Designing a nanobody against a bacterial conjugal transfer protein

How does a binder cover a greasy patch while satisfying the polar groups around it? This site on a bacterial conjugal transfer protein sets hydrophobic helix side chains beside charged loops and exposed backbone, which are costly to bury without a partner.

Target: MKNDIDISALHTTPLGLDRIRRNLQLPGSADVVALCRGIVCDSTALIERKGKNWYITARQIKITVNAGSHTIITAKKSE

Starting nanobody: QWQLVESGGGLVQAGGSLRLSCTASGFGDNILFMGWYRQTAGNEREWVAFIFSSGVTNYADSVKGRFTISRDNAKNTVYLQMNSLKPEDTAVYYCATYVTSSSDPRFYWGQGTPVTVSS

Computed backbone of the complex, before any changes:
Amino acid sequence: MKNDIDISALHTTPLGLDRIRRNLQLPGSADVVALCRGIVCDSTALIERKGKNWYITARQIKITVNAGSHTIITAKKSE
Amino acid sequence: QWQLVESGGGLVQAGGSLRLSCTASGFGDNILFMGWYRQTAGNEREWVAFIFSSGVTNYADSVKGRFTISRDNAKNTVYLQMNSLKPEDTAVYYCATYVTSSSDPRFYWGQGTPVTVSS
């Protein structure tokens, strides 16, 4: 359940784009924000709030979102 | 094992329409999203449109309002309806799927289907 996360407000920075593409082995033109929105909406997503961030885990991927700004800080393969 | 089977490409006049299809098999329930990239000679593949298992869709700015992606869950097939085609839409269109396995989420690619839009 995606309680307080506004999917349409999700965004990232240029540095965030580069980091997520490297972390997830995405093509350079991949729409990182669309991928992350899809993961947050996944029916298996586990969403935890810790401090000022949401942590979303689904499909072997973990996404960190600043809860106040809805900035996607990073996404990476779960360990 | 796995397959991505594409169809629907071809030659069309500007302003015309085409419908691409892609059927996935052999991935189980591990498909996070499916859709399309396209590539012109000498350039990197460009994201076109994707539909996620959740039903969420996303489009490149260059195709918004002209292209529609949809999914037939019963057939595990995605469709790209391409309307109001322009010569700059000329490319090889690759079906692509992002598959999340237990250890190595990654893209899988079809063989590509050529689309030529003549002026």

Every structure here is a computed model, and every outcome is a prediction from such models, not a measurement. Residues are numbered sequentially along each chain, without an antibody scheme.

Initially, the binder's CDR1 and CDR2 loops meet target helix residues A34, L35, G38 and I39. CDR3 reaches target L26, R59 and K77, while the framework lies along the target loop from P27 to D31. Each mutant is built on and compared with the current lead, at first the starting nanobody.

1. What does S54G+N58I do in CDR2? Prediction: The mutant is a much better predicted binder and becomes the current lead. S54 only grazes target C41, whereas the G54 backbone hydrogen-bonds to target D42 and S43. I58 rests on target A34, as asparagine does. Glycine may let the loop fit closer, and isoleucine may suit the nonpolar helix face, but their contributions cannot be separated.

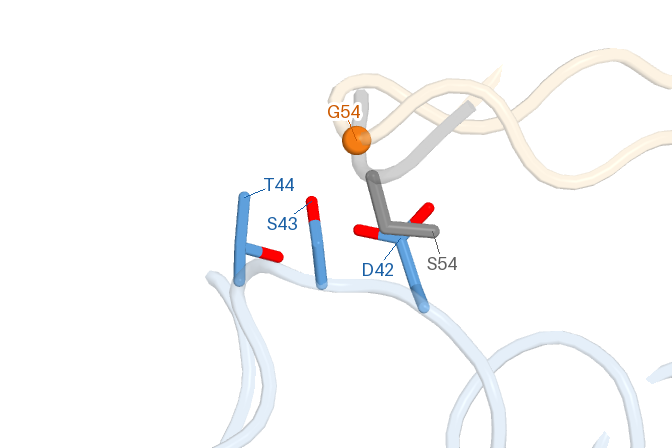
S54G near target D42, S43 and T44, with the old binder laid onto the new pose (old side chain gray, new orange, target blue). In every panel, a dashed line is a polar contact in that particular model; a bond that most other predictions lack is treated as absent in the text.

2. Does P105T in CDR3 matter? Prediction: Predicted affinity is essentially unchanged, and the current lead keeps proline. P105 lies against target L24, I61 and K77, while threonine just brushes Q25 and K77. The thinner contacts do not explain the even result.

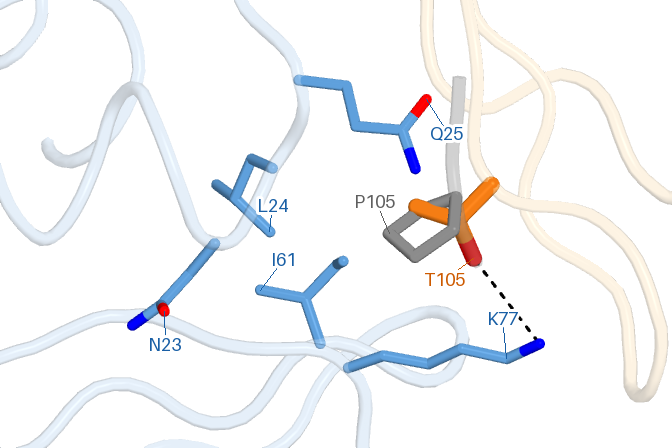
P105T beside target L24, Q25, I61 and K77.

3. What about F33S+T100D, in CDR1 and CDR3? Prediction: This mutant is predicted to bind much worse. In the current lead, F33 covers target L35, while T100 touches target I61 and hydrogen-bonds to the R59 backbone. The mutant cannot be placed reliably, so lost hydrophobic cover and a buried charge are only possible causes.

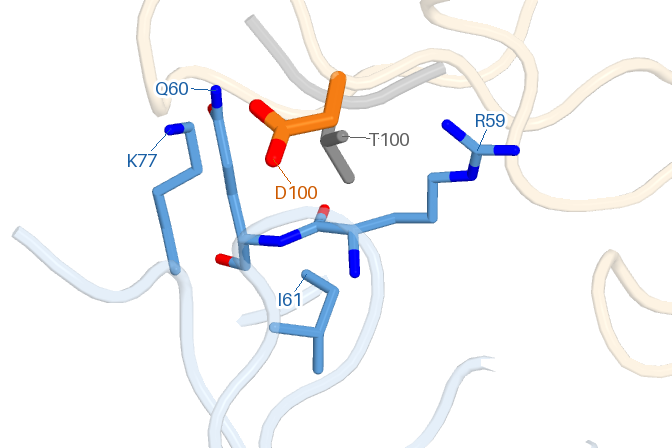
T100D laid onto the earlier pose, near target R59, Q60, I61 and K77.

4. How does I58H fare in CDR2? Prediction: Predicted affinity is far lower. Isoleucine sits against target A34, but the histidine mutant has no dependable modeled position. A polar ring is plausibly a poor partner for alanine's methyl group.

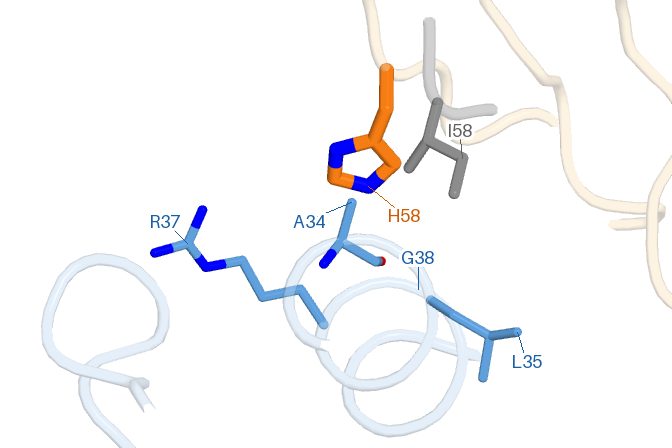
I58H beside target A34, L35, R37 and G38.

5. What follows from V56N+T100V, in CDR2 and CDR3? Prediction: The mutant is predicted to bind better, and both mutations enter the current lead. N56 keeps valine's contacts with target C41 and D42 and adds a hydrogen bond to the G38 backbone. V100 gives up threonine's bond to the target R59 backbone and nestles against I61 and K77. Either the added bond or the nonpolar packing could be responsible.

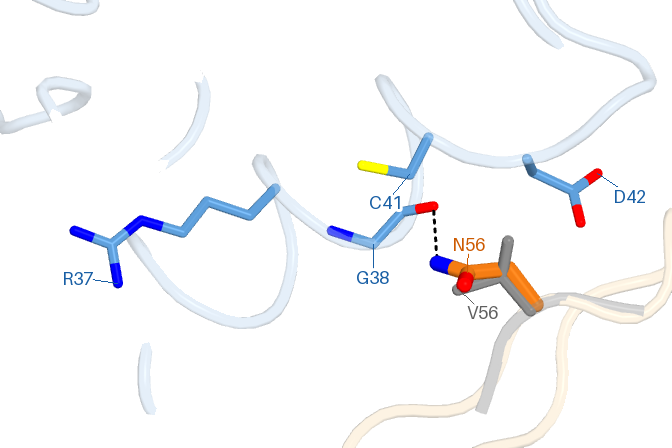
V56N near target R37, G38, C41 and D42.

6. And S53T+V100Y, in the same two loops? Prediction: This is a much poorer predicted binder. S53 lightly touches target D42, T44 and R59, and V100 meets target I61 and K77. The mutant's contacts are too uncertain to describe. Tyrosine may be too large here, though threonine could also contribute.

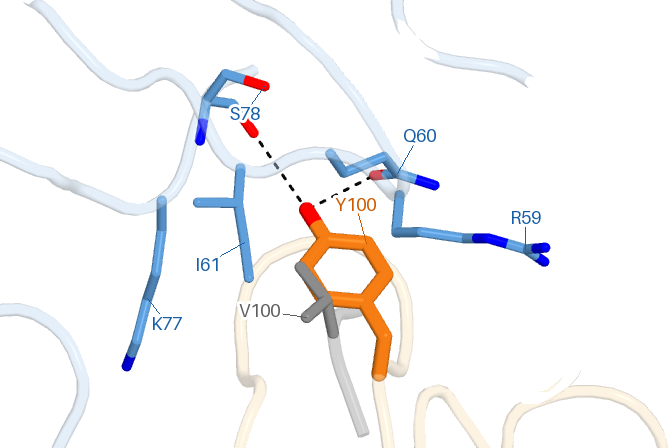
V100Y near target R59, Q60, I61 and K77.

7. What happens with F50P in CDR2? Prediction: Predicted affinity is much lower. F50 leans on target L35, whereas proline makes no lasting contact, and nearby binder F52 loses target I39. Proline removes both the aromatic surface and a backbone hydrogen-bond donor, so local shape may suffer along with packing.

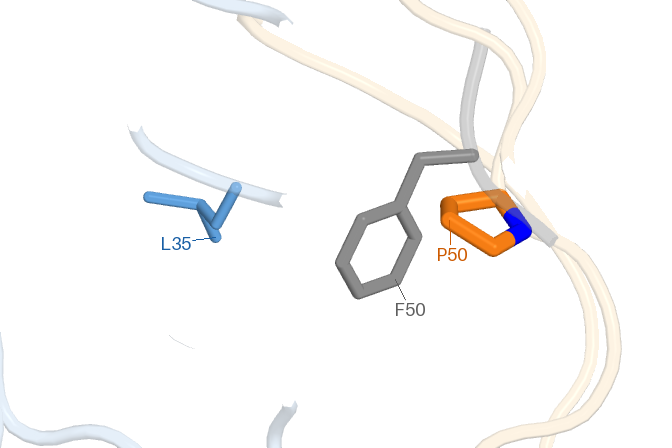
F50P beside target L35.

8. How does V100Q compare in CDR3? Prediction: It is predicted to bind far worse. Glutamine trades valine's partners, target I61 and K77, for R59 and Q60, while binder L32 loses target A58 and R59. This single mutation suggests that a compact, nonpolar side chain fits better than a long, polar one.

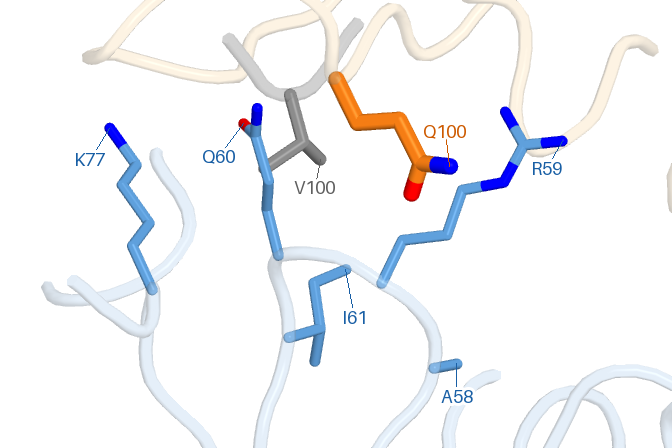
V100Q among target A58, R59, Q60, I61 and K77.

9. What if CDR3 gains positive charge through S103R+P105K? Prediction: The mutant is a poorer predicted binder. R103, like serine, only skims target K77. K105 keeps proline's contact with target K77 but exchanges I61 for N23. Repulsion from that target lysine is one plausible cause.

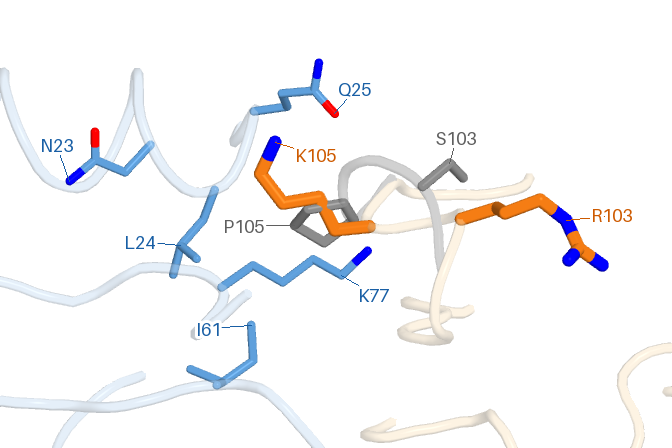
S103R+P105K near target N23, I61 and K77.

10. Where does F52R+N56Y take CDR2? Prediction: Predicted affinity is far lower. F52 spans target L35, G38, I39 and D42, and N56 bonds to the target G38 backbone. No trustworthy arrangement emerges for the mutant. Charge on a hydrophobic surface, loss of the amide, or both may be at fault.

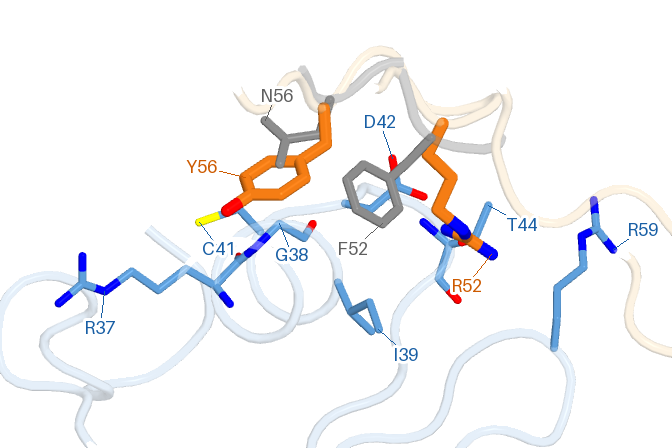
F52R+N56Y laid onto the earlier pose, near target G38, I39, C41 and D42.

11. What does the hydrophobic swap F33L do in CDR1? Prediction: The mutant is predicted to bind much worse. Phenylalanine presses against target L35, which the new leucine scarcely reaches, and binder Y37 loses target P27. The ring's size and shape seem to matter beyond its hydrophobicity.

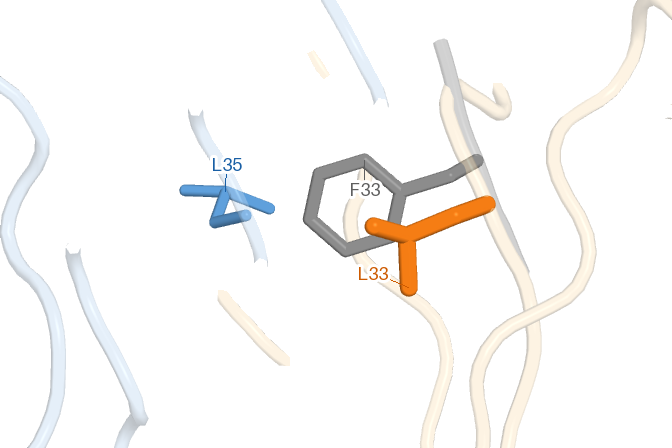
F33L beside target L35.

12. How does CDR2 respond to G54L+G55L? Prediction: The result is a far poorer predicted binder. Both glycine backbones hydrogen-bond to target D42, and G54 also bonds to target S43. L54 merely grazes these residues, and L55 has no consistent partner. Side chains probably obstruct the close approach or loop shape those bonds require.

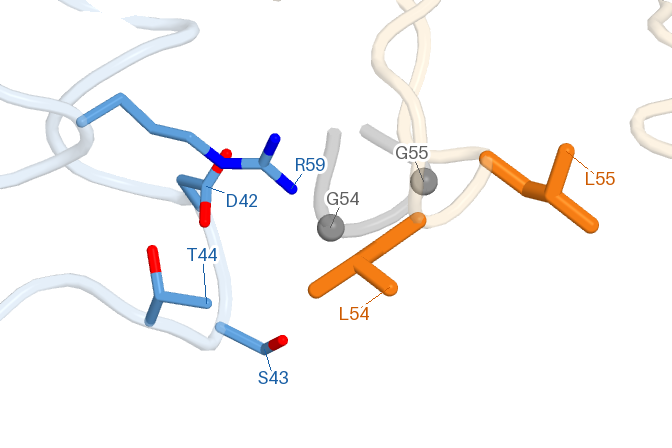
G54L+G55L near target D42, S43, T44 and R59.

13. What if I58N+V100T restores two starting residues? Prediction: Predicted affinity is much lower. N58 rests on target A34, which I58 only brushes in the current lead. T100 meets target R59 in place of I61 and K77, and binder G54 loses its bond to target D42. Reduced nonpolar packing may outweigh a new salt bridge from binder D104 to target K77.

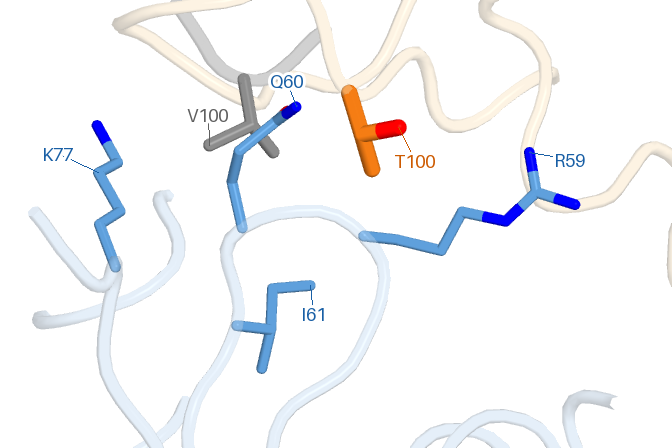
V100T near target R59, Q60, I61 and K77.

14. What comes of G54N+P105D, in CDR2 and CDR3? Prediction: It is predicted to bind worse. N54 bonds backbone to backbone with target C41, replacing glycine's bonds to D42 and S43. D105 forms a salt bridge with target K77 but lacks proline's contact with I61. The whole binder shifts and its F33 leaves target L35, which may cost more than the new bonds return.

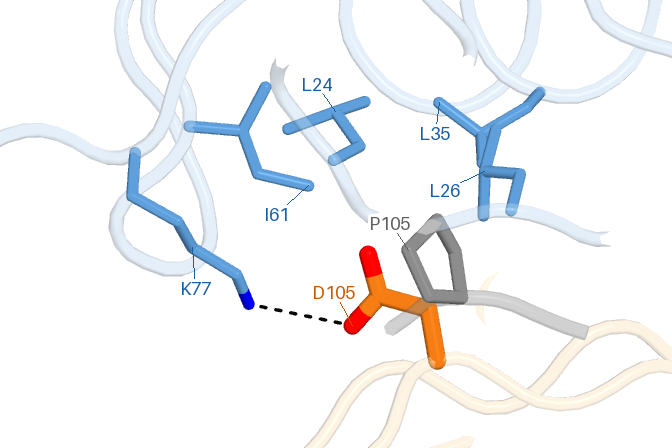
P105D near target L24, I61 and K77, with the old binder laid onto the new pose.

15. What do the aromatic rings of N56W+I58Y bring to CDR2? Prediction: They make a much poorer predicted binder. Y58 lies on target A34, where isoleucine's touch is light. W56 retains target C41 but loses asparagine's hydrogen bonds to G38 and D42. Binder F52 also loses target I39 and D42, suggesting that the bulk unseats the loop.

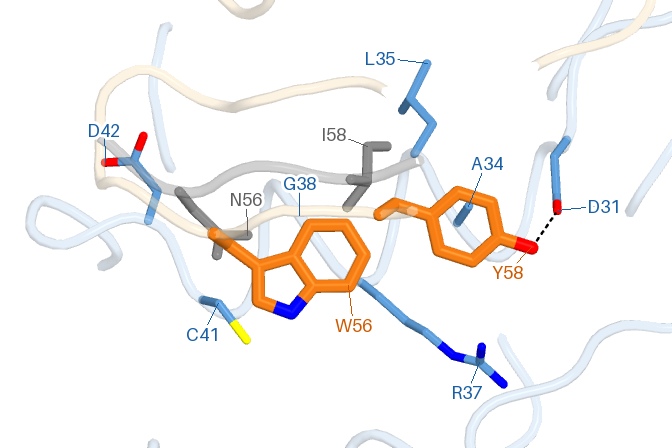
N56W+I58Y near target A34, G38, C41 and D42.

16. What about S53R in CDR2? Prediction: Predicted affinity is higher, and this mutant becomes the current lead. Serine only skims target D42, T44 and R59, while arginine settles against T44. Binder N30 gains a hydrogen bond to target R59, and binder V100 now touches it too. These gains apparently outweigh placing the two positive arginines close together.

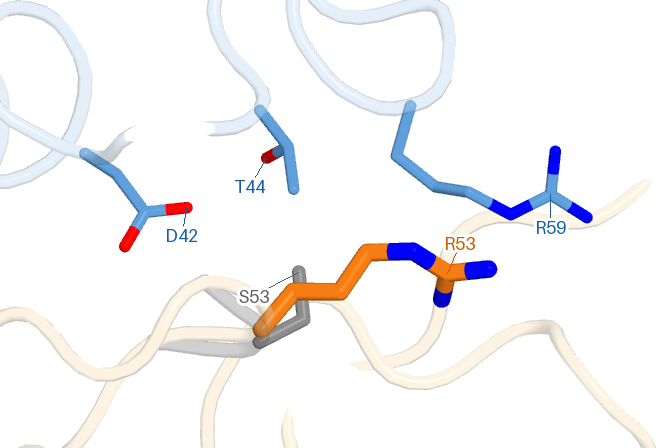
S53R beside target D42, T44 and R59.

17. Does S102N+S103T in CDR3 make a difference? Prediction: The mutant is predicted to bind about equally well, and the current lead stands. Both positions hardly touch target K77 before or after, so these modest changes probably face mostly solvent.

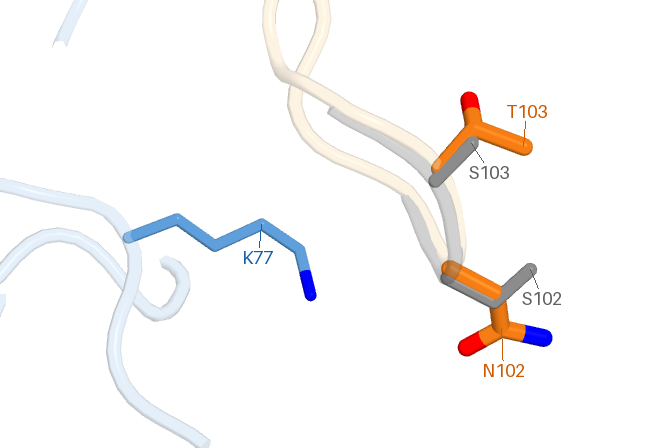
S102N+S103T beside target K77.

18. How does N56L+S102G, in CDR2 and CDR3, turn out? Prediction: It is predicted to bind much worse. L56 touches target G38 but lacks asparagine's hydrogen bonds to G38 and D42. Position 102 swaps a glancing contact with target K77 for one with Q60. The missing bonds are a likely cause, although glycine may also loosen CDR3.

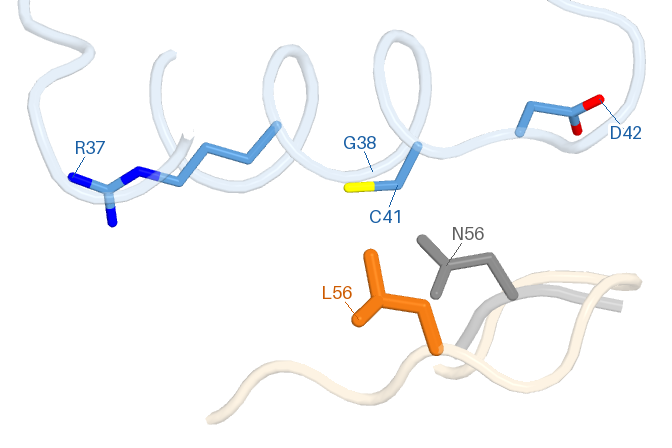
N56L near target R37, G38, C41 and D42.

The best design overall carries S53R+S54G+V56N+N58I+T100V. It is predicted to bind far better than the starting nanobody, and its interface is modeled with confidence.

Final nanobody: QWQLVESGGGLVQAGGSLRLSCTASGFGDNILFMGWYRQTAGNEREWVAFIFRGGNTIYADSVKGRFTISRDNAKNTVYLQMNSLKPEDTAVYYCATYVVSSSDPRFYWGQGTPVTVSS

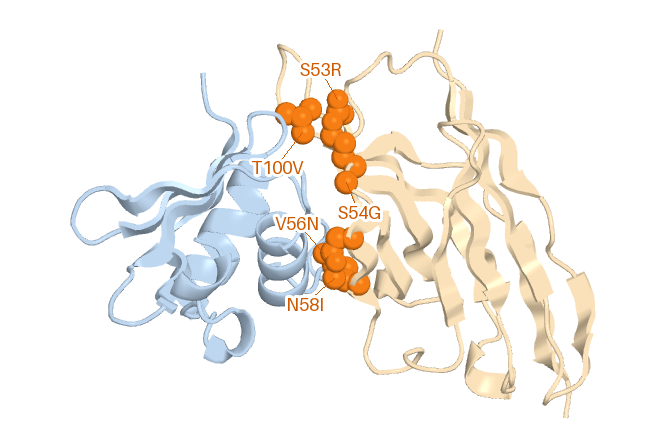
The final complex, with the target pale blue, the binder pale orange and side chains that differ from the start as orange spheres.

So what does this target want? The predictions favor aromatic binder residues F33, F50 and F52 over the target helix around L35 and I39. They favor branched hydrophobic residues on either side, I58 near target A34 and V100 near target I61. Along target G38 to T44, they favor G54 and G55 for backbone hydrogen bonds, N56 for its amide and R53 for its reach. Binder Y37, Y98, F107 and W109 cover target L26 and P27, though no mutant tests them.

The predictions disfavor losing the rings at binder positions 33 and 50, histidine at 58 and glutamine at 100. Less directly, paired mutations argue against bulk at 54 to 56 and added positive charge near target K77. Overall, they favor hydrophobic cover on the helix, edged by a compact loop that satisfies the target's hydrogen-bonding groups.